The target was large ribosomal subunit protein uL23c from Emiliania huxleyi.

Target sequence: MCTSSKSLLDLIKYPILTEKTSRLIEQNQYSFAVDRKADKISIKSAVEALFDVQVVAVNTANQPLKKRRVGKFIGKKSRVKRAVVTLAPENSITFFENA

Starting antibody Fv, numbered sequentially along each chain: VH: QVQLQQSGPRLVRPSQTLSLTCAISGDSIGESYYFWSWIRQSPSRGLEWLGRTLLRYKGTNYYAVSVKSRITVNPDTSRNQFTLQLNSVTPEDTALYYCARMVVTYDNHLYLDYWGQGTLVTVSS VL: QSALTQPASVSGSPGQSITISCTGTSSDDLGKGYVSWYQQHPDKAPKVLLYDDSERPSGVSSRFSGSKSGNTASLTISGLQAEDQADYHCSSSPDHRTLVFGGGTKLTVL

Predicted complex (target, then binder):
Amino acid sequence: MCTSSKSLLDLIKYPILTEKTSRLIEQNQYSFAVDRKADKISIKSAVEALFDVQVVAVNTANQPLKKRRVGKFIGKKSRVKRAVVTLAPENSITFFENA
Amino acid sequence: QVQLQQSGPRLVRPSQTLSLTCAISGDSIGESYYFWSWIRQSPSRGLEWLGRTLLRYKGTNYYAVSVKSRITVNPDTSRNQFTLQLNSVTPEDTALYYCARMVVTYDNHLYLDYWGQGTLVTVSS
Amino acid sequence: QSALTQPASVSGSPGQSITISCTGTSSDDLGKGYVSWYQQHPDKAPKVLLYDDSERPSGVSSRFSGSKSGNTASLTISGLQAEDQADYHCSSSPDHRTLVFGGGTKLTVL
Repeated sequence: MCTSSKSLLDLIKYPILTEKTSRLIEQNQYSFAVDRKADKISIKSAVEALFDVQVVAVNTANQPLKKRRVGKFIGKKSRVKRAVVTLAPENSITFFENA
Repeated sequence: QVQLQQSGPRLVRPSQTLSLTCAISGDSIGESYYFWSWIRQSPSRGLEWLGRTLLRYKGTNYYAVSVKSRITVNPDTSRNQFTLQLNSVTPEDTALYYCARMVVTYDNHLYLDYWGQGTLVTVSS
Repeated sequence: QSALTQPASVSGSPGQSITISCTGTSSDDLGKGYVSWYQQHPDKAPKVLLYDDSERPSGVSSRFSGSKSGNTASLTISGLQAEDQADYHCSSSPDHRTLVFGGGTKLTVL
């Protein structure tokens, strides 16, 4: 992070939308790519501010490189920190208009 | 350097819609991680926050209860600006209106780091 | 409205230190939130001096400092200068979604 004032909202990079994470939404759990240096408290606050929801749990993990990142990307810092946030039962996040 | 430049009419008749525009330079409203707010100031009420928006995710508008039924904040990403619409105005809406960029701090606090120059709007017959 | 309470005015001489208070009401408790402070010269927009109770943005003089104890926040201006003559506003976001402002304090430099 540079020395200028940074927004808490910058910690949330993008939603992770895969078949696996889409199943987690049924359990009111939402997955995001987040800043590598973000801690759970900051992630909770950022999601709550961004989406106007109550977060009851945050789980994080650094993603190891997967095999589909062929060897030519070996050893670089393309690691993505993932966060799975669990919302209070009465809250939800909609990323798109319902079709 | 971030700058906010306001424009809009200075006289509005009662029951009409007040409409103001805030143009941003030095930041992109469509890719910004900041909220964009409107504030007004009058001798009787001092500074009063009205509402804010963020374009990055749908549904992130939030408005003060006192104006919630009459206010809309609309982004225009193609022109890098956002607008205030306040419907059904009365003379009590006469005030100096500001736009401002709103920061959510890492301690989950809100503050306004850049402000527009202000636009005095008079609501009078 | 439940507002933050500030003194209407304070005064001081050049070189002195002065403190401006900002107190929450019984319905608005500053102990739950953080305070920001704004300086406003006549006919100008407010300018942020402090956020998160005591943090200074880049470019704000270290003569401005802040503190909070319980339900009262304080802005201290040391080494008072003529250009410090302005209105000062405190603000808080107790619900983390909306902003409330104090009534403002007029600082006169004698």

All structures and binding effects described here are computed predictions that only experiments could confirm.

The first mutant carried L:Arg97→Lys (H: and L: mark the antibody's heavy and light chains; target residues have no prefix), and the modelled interface improved. Either side chain at this CDR-L3 position formed a salt bridge with Asp52. Elsewhere, H:Tyr106 gained contact with Ser7 while H:Tyr62 left Asp52, shifts that did not clearly explain the gain. This mutant became the reference, the best design so far and the basis for further mutations.

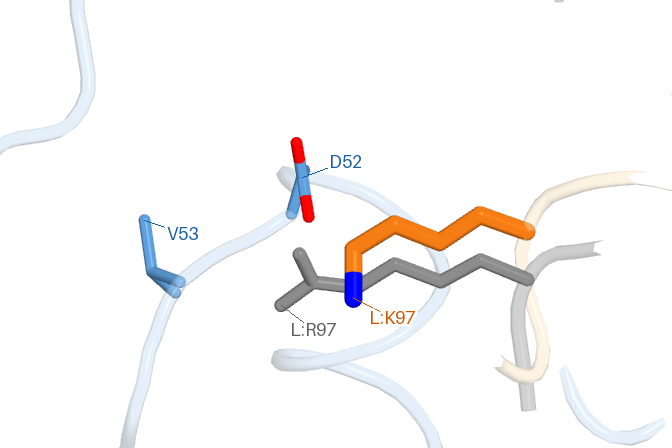
L:Arg97→Lys beside Asp52 and Val53, with the old side chain gray, the new one orange and target residues blue. Dashes in these pictures mark polar contacts in a single prediction; some don't hold up in repeat predictions, and the text doesn't count them.

With H:Tyr106→Phe, H:Asp113→Thr and L:Pro57→Ala, the modelled interface deteriorated. In CDR-H3, phenylalanine kept the tyrosine's contacts with Lys6, Ser7, Leu8 and Leu11, but threonine lost the aspartate's hydrogen bond to Ser5. The CDR-L2 position made no lasting contact either way. H:Tyr34 also lost its bond to the Ser5 backbone, suggesting poorer polar recognition there, although no single mutation could be blamed.

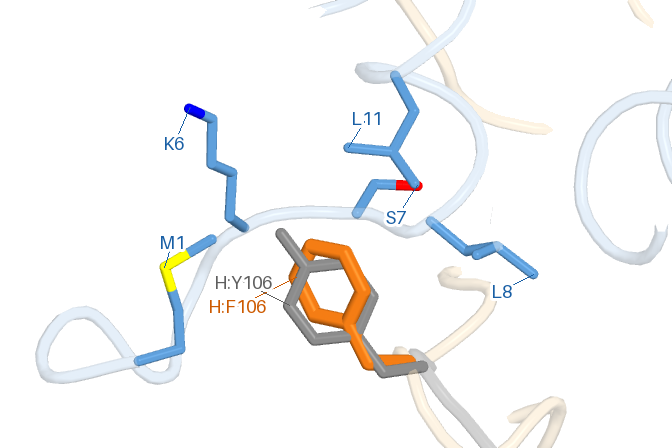
H:Tyr106→Phe beside Lys6, Ser7, Leu8 and Leu11.

Combining H:Leu55→Tyr, H:Tyr57→Phe and L:Lys97→Arg improved the modelled interface. In CDR-H2, H:Phe57 retained Leu50 and Phe51 and added Ile12, a nonpolar setting that may suit a ring without a hydroxyl. H:Tyr55 had no stable target partner, and the restored arginine kept the Asp52 salt bridge. Their contributions could not be separated, and all three entered the reference.

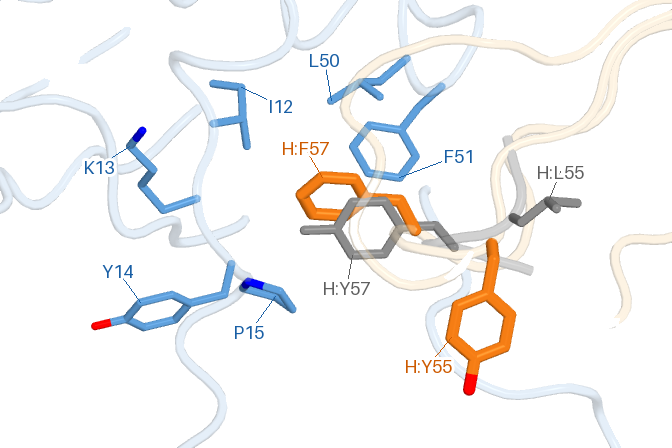
H:Tyr57→Phe and H:Leu55→Tyr, shown with Ile12, Pro15, Leu50 and Phe51.

After H:Tyr33→Leu in CDR-H1, the modelled interface deteriorated sharply. The backbone hydrogen bond to Ser7 and the contact with Asp10 survived, but leucine did not reach Leu9, and H:Tyr62 lost Asp52. The broad aromatic ring probably covered this end of the target helix better than a shorter, branched chain.

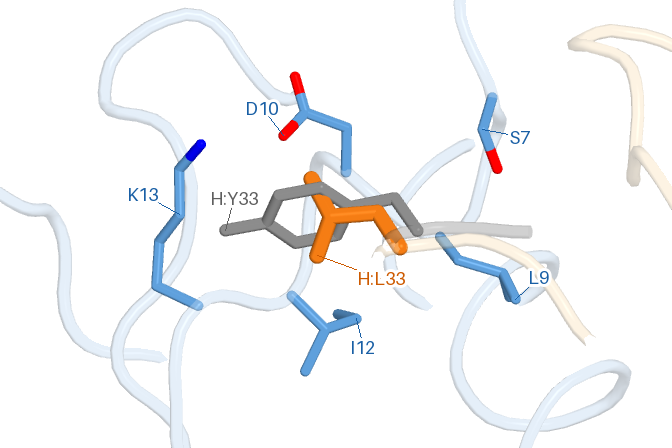
H:Tyr33→Leu beside Ser7, Leu9 and Asp10.

H:Lys58→Gln left the modelled interface essentially unchanged and was not retained. This CDR-H2 lysine only grazed Thr94 and Phe95, and glutamine added equally faint contacts with Phe51 and Glu97. The positive charge seemed to matter little.

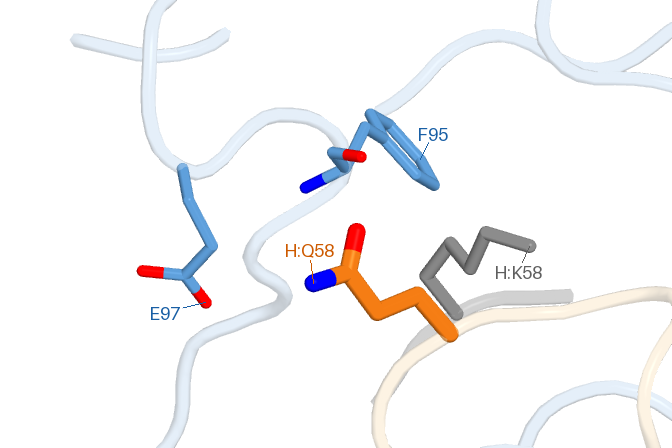
H:Lys58→Gln near Phe95 and Glu97.

When H:Phe57→Tyr, H:Tyr111→Gly and L:Arg97→Tyr were combined, the modelled interface deteriorated severely. The mutant could not be placed reliably on the target, so its contacts were unknown. The mutations returned a hydroxyl to a ring lying against Ile12, Leu50 and Phe51, removed a CDR-H3 side chain that hydrogen-bonded to Ser5, and eliminated the charge paired with Asp52. Any of these could have contributed.

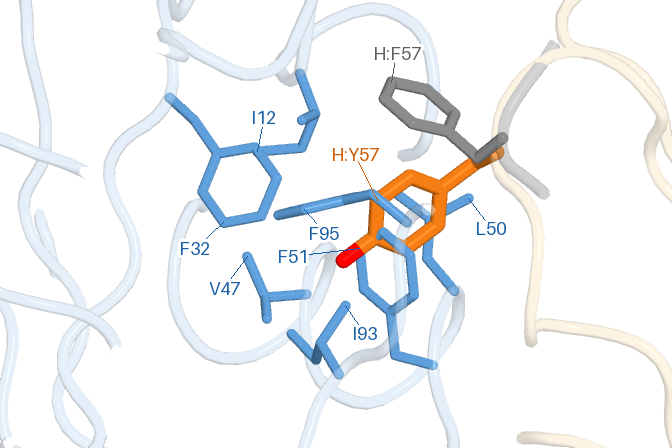
H:Phe57→Tyr superimposed on the reference pose, with Ile12, Leu50, Phe51 and Phe95.

H:Val104→Leu in CDR-H3 improved the modelled interface greatly and joined the reference. Leucine preserved the main-chain hydrogen bond with Leu8 and the packing against Leu8 and Leu9, while extending to Ala49. H:Asn108 also gained contact with Ser45, and L:Arg97 with Ala49 and the Glu48 backbone. The extra carbon probably filled space between the two helical segments of the target.

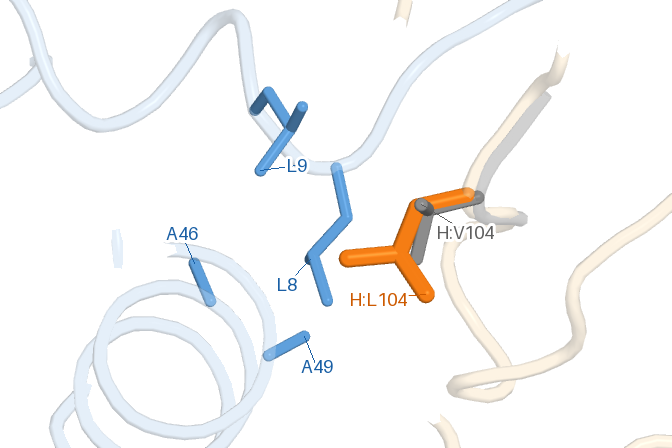
H:Val104→Leu among Leu8, Leu9, Ala46 and Ala49.

On introducing H:Tyr34→His in CDR-H1, the modelled interface deteriorated. Like tyrosine, histidine bonded to the Ser5 backbone and lay against Ser5 and Ser7, so its own contacts offered no explanation. The cost may have been indirect, since H:Phe35 lost Leu50 and L:Arg97 lost Ala49.

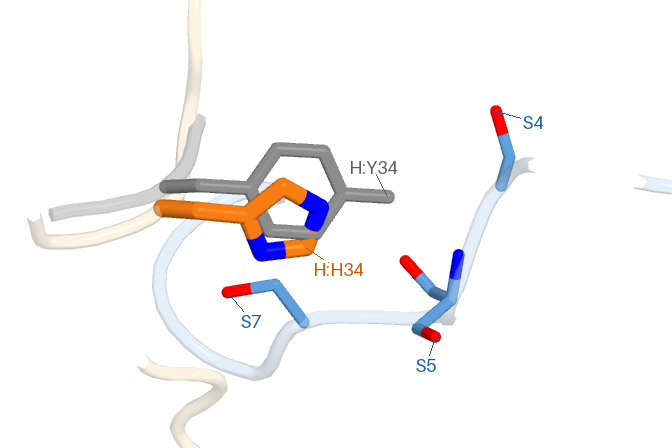
H:Tyr34→His beside Ser4, Ser5 and Ser7.

The L:Arg97→Phe mutation caused the modelled interface to deteriorate. The ring still rested against Glu48, Ala49 and Asp52, but could form neither the salt bridge nor arginine's hydrogen bonds to the Glu48 and Val53 backbones. Packing alone apparently served this acidic patch less well.

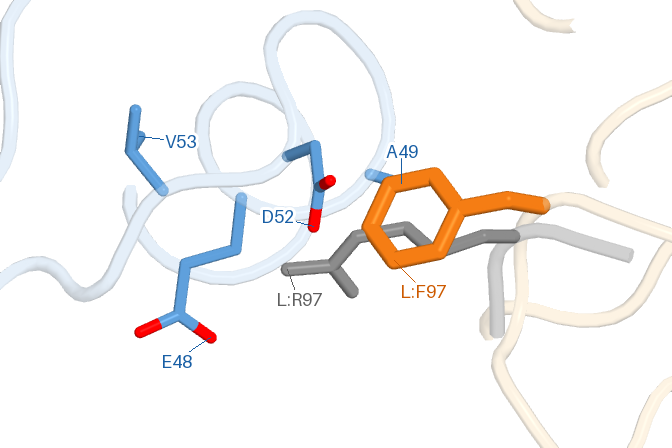
L:Arg97→Phe beside Glu48, Ala49, Asp52 and Val53.

With H:Tyr33→Lys, the modelled interface deteriorated as well. Like leucine earlier, lysine kept Ser7 and Asp10 but lost Leu9, and its charge produced no salt bridge with Asp10. New hydrogen bonds appeared elsewhere, but H:Phe57 lost Ile12 and Tyr14, and H:Phe35 lost Leu50. The result again suggested a preference for the ring.

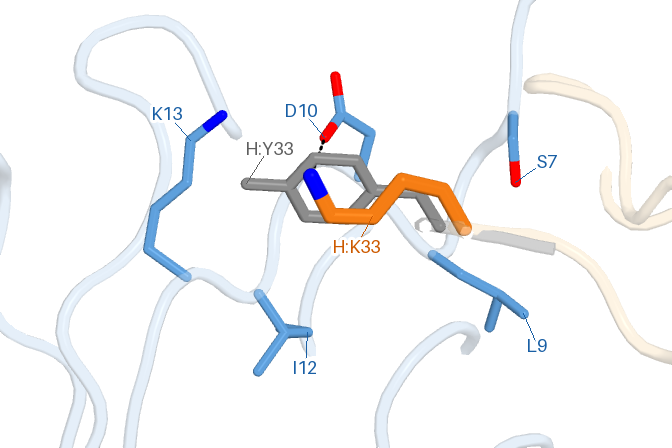
H:Tyr33→Lys beside Ser7, Leu9 and Asp10.

In the H:Gly59→Leu mutant, the modelled interface improved. Glycine had merely brushed Asn98, whereas leucine settled against Phe96, as did H:Tyr55. H:Leu54 gained Leu50 and H:Phe35 moved from Leu50 to Ala49, while H:Tyr33 lost Leu9 and H:Arg52 lost its bond to Ala49. Covering the nonpolar Phe96 ring with CDR-H2 plausibly outweighed these losses, and the mutant became the reference.

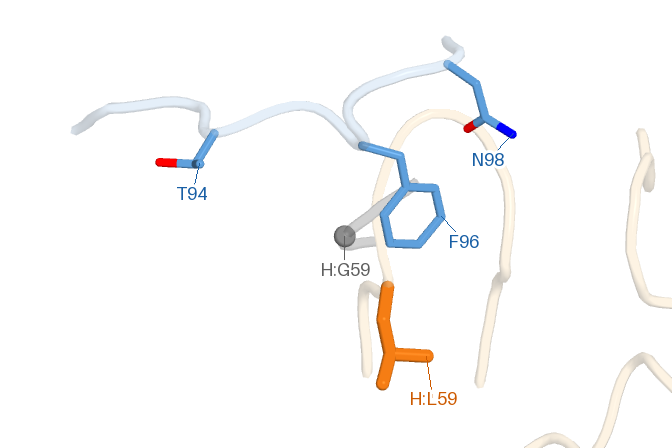
H:Gly59→Leu near Thr94, Phe96 and Asn98.

Together, H:Phe57→Tyr, H:Leu59→Trp and L:Arg97→Lys made the modelled interface deteriorate. Tyrosine gained a bond to the Lys13 backbone and packing against Phe96, but gave up Tyr14 and Leu50. Tryptophan, perhaps too bulky, lost Phe96, as did H:Tyr55, and lysine scarcely reached Asp52. Because lysine had been favorable on its own earlier, its behavior probably depended on its surroundings.

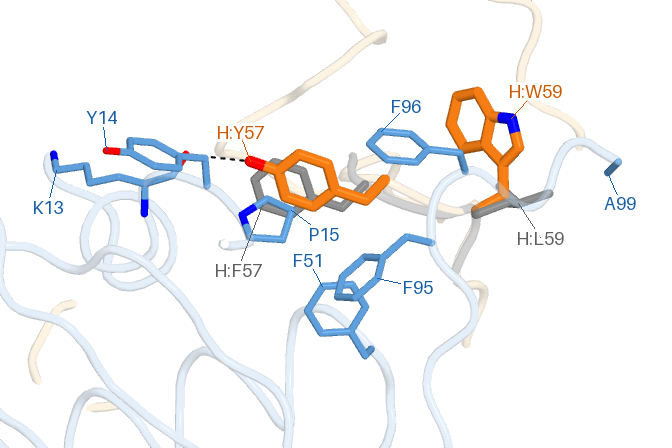
H:Phe57→Tyr and H:Leu59→Trp, shown with Lys13, Pro15, Phe51, Phe95 and Phe96.

With H:Tyr34→His, H:Lys58→Gln and L:Pro94→Glu, the modelled interface held about level, and the reference stood. Histidine lost the hydrogen bonds to Ser4 and Ser5, glutamine gained one to the Thr94 backbone, and the mutated CDR-L3 position stayed without a regular partner. The Asp52 salt bridge disappeared, while H:Tyr33 bonded to Asp10 and H:Leu104 to Ser7. Gains and losses may have cancelled.

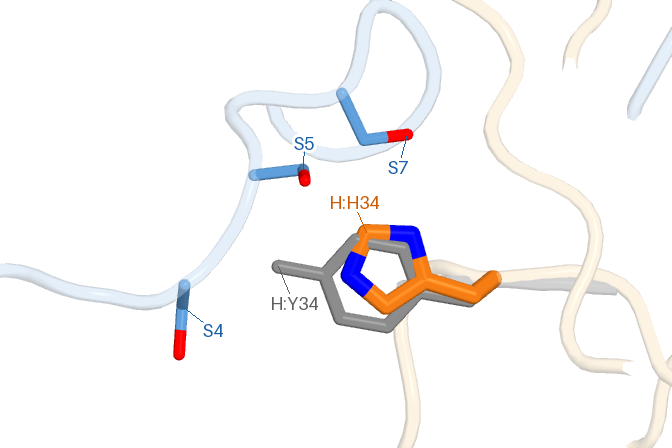
H:Tyr34→His shown with Ser4, Ser5 and Ser7.

H:Lys58→Met made no appreciable difference to the modelled interface and was not kept. Methionine retained the lysine's contact with Phe51 and added Ile93 and Thr94. As with glutamine, the position appeared tolerant, and extra contact brought no predicted benefit.

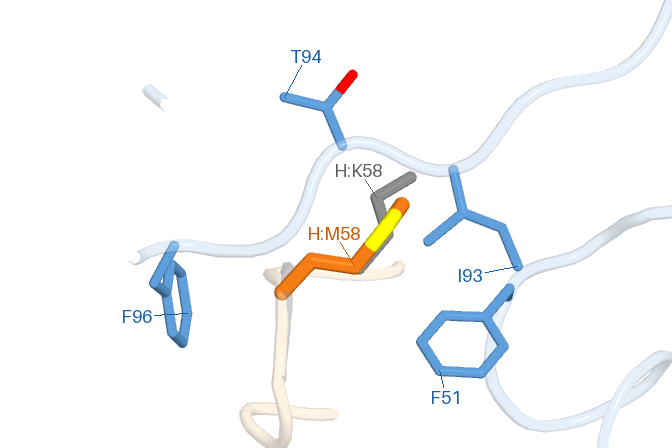
H:Lys58→Met among Phe51, Ile93, Thr94 and Phe96.

In the mutant bearing H:Asn61→Tyr, H:Val103→Thr and H:Leu104→Met, the modelled interface deteriorated. Tyrosine, like asparagine, only skimmed Asp52, and threonine sat more loosely against Ser5 than valine had. Methionine kept the main-chain bond with Leu8 but exchanged Leu9 for Ala49, while H:Thr60 lost packing against Leu50 and Asp52. A looser fit was a plausible cause, though not traceable to one mutation.

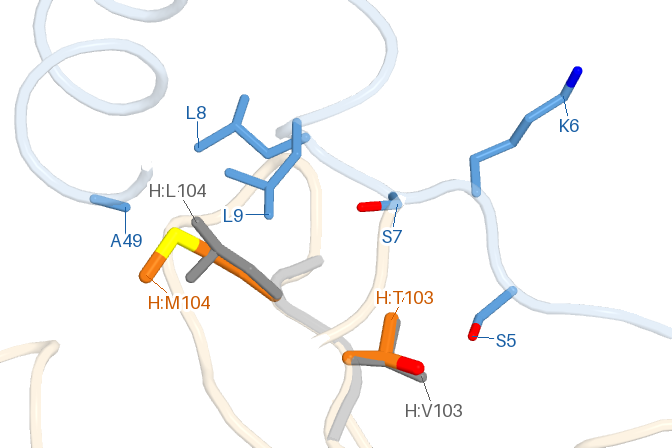
H:Leu104→Met and H:Val103→Thr, shown with Ser5, Leu8, Leu9 and Ala49.

After H:Arg101→Leu in CDR-H3, the modelled interface remained much the same, and the mutation was not adopted. Arginine's marginal contact with Ser5 vanished and H:Tyr106 lost Leu11, apparently at little cost.

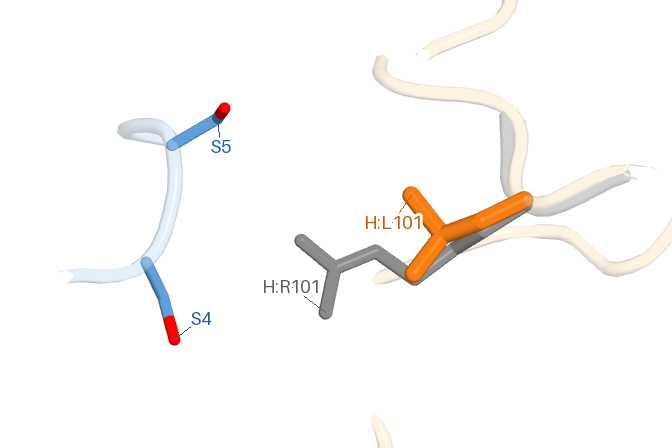
H:Arg101→Leu near Ser4 and Ser5.

The best design overall was thus the reference carrying H:Leu55→Tyr, H:Tyr57→Phe, H:Gly59→Leu and H:Val104→Leu, with L:Arg97 restored. Its modelled interface was predicted with confidence and was greatly improved over the start.

Final sequence: VH: QVQLQQSGPRLVRPSQTLSLTCAISGDSIGESYYFWSWIRQSPSRGLEWLGRTLYRFKLTNYYAVSVKSRITVNPDTSRNQFTLQLNSVTPEDTALYYCARMVLTYDNHLYLDYWGQGTLVTVSS VL: QSALTQPASVSGSPGQSITISCTGTSSDDLGKGYVSWYQQHPDKAPKVLLYDDSERPSGVSSRFSGSKSGNTASLTISGLQAEDQADYHCSSSPDHRTLVFGGGTKLTVL

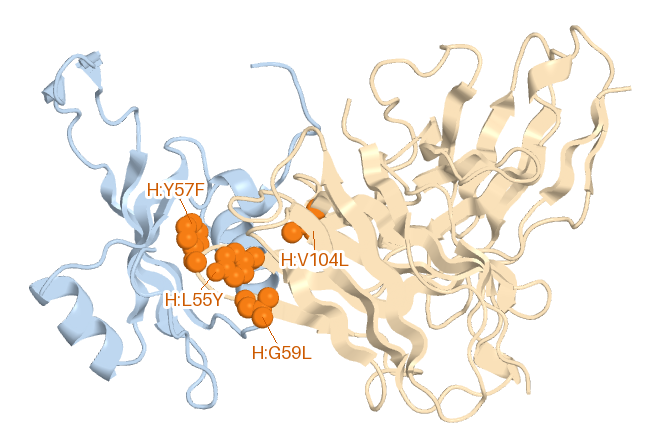
The final complex, with the target pale blue, the antibody pale orange and side chains that differ from the start as orange spheres.

Against this target, the predictions favored nonpolar packing bordered by polar contacts. The clearest gains came from leucines: H:Leu104 against Leu8 and Leu9, and H:Leu59 against Phe96. H:Phe57 spanned Tyr14, Pro15, Leu50, Phe51 and Phe95, although its advantage over tyrosine was never isolated. Main-chain hydrogen bonds from H:Leu104 to Leu8 and from H:Phe57 to Phe96 accompanied this packing.

Along the target's N-terminal segment, the models preferred tyrosine at H:33 and H:34, with H:Tyr106 supplying further packing and H:Asp113 bonding to Ser5. Opposite Asp52, they favored a positive side chain at L:97 that could reach the carboxylate. H:58 and H:101 tolerated the replacements tried. The predictions argued against leucine or lysine at H:33, histidine alone at H:34 and an aromatic residue at L:97. More tentatively, because these appeared only in combinations, they also disfavored tryptophan at H:59, methionine at H:104 and removal of the hydrogen-bonding partners of Ser5.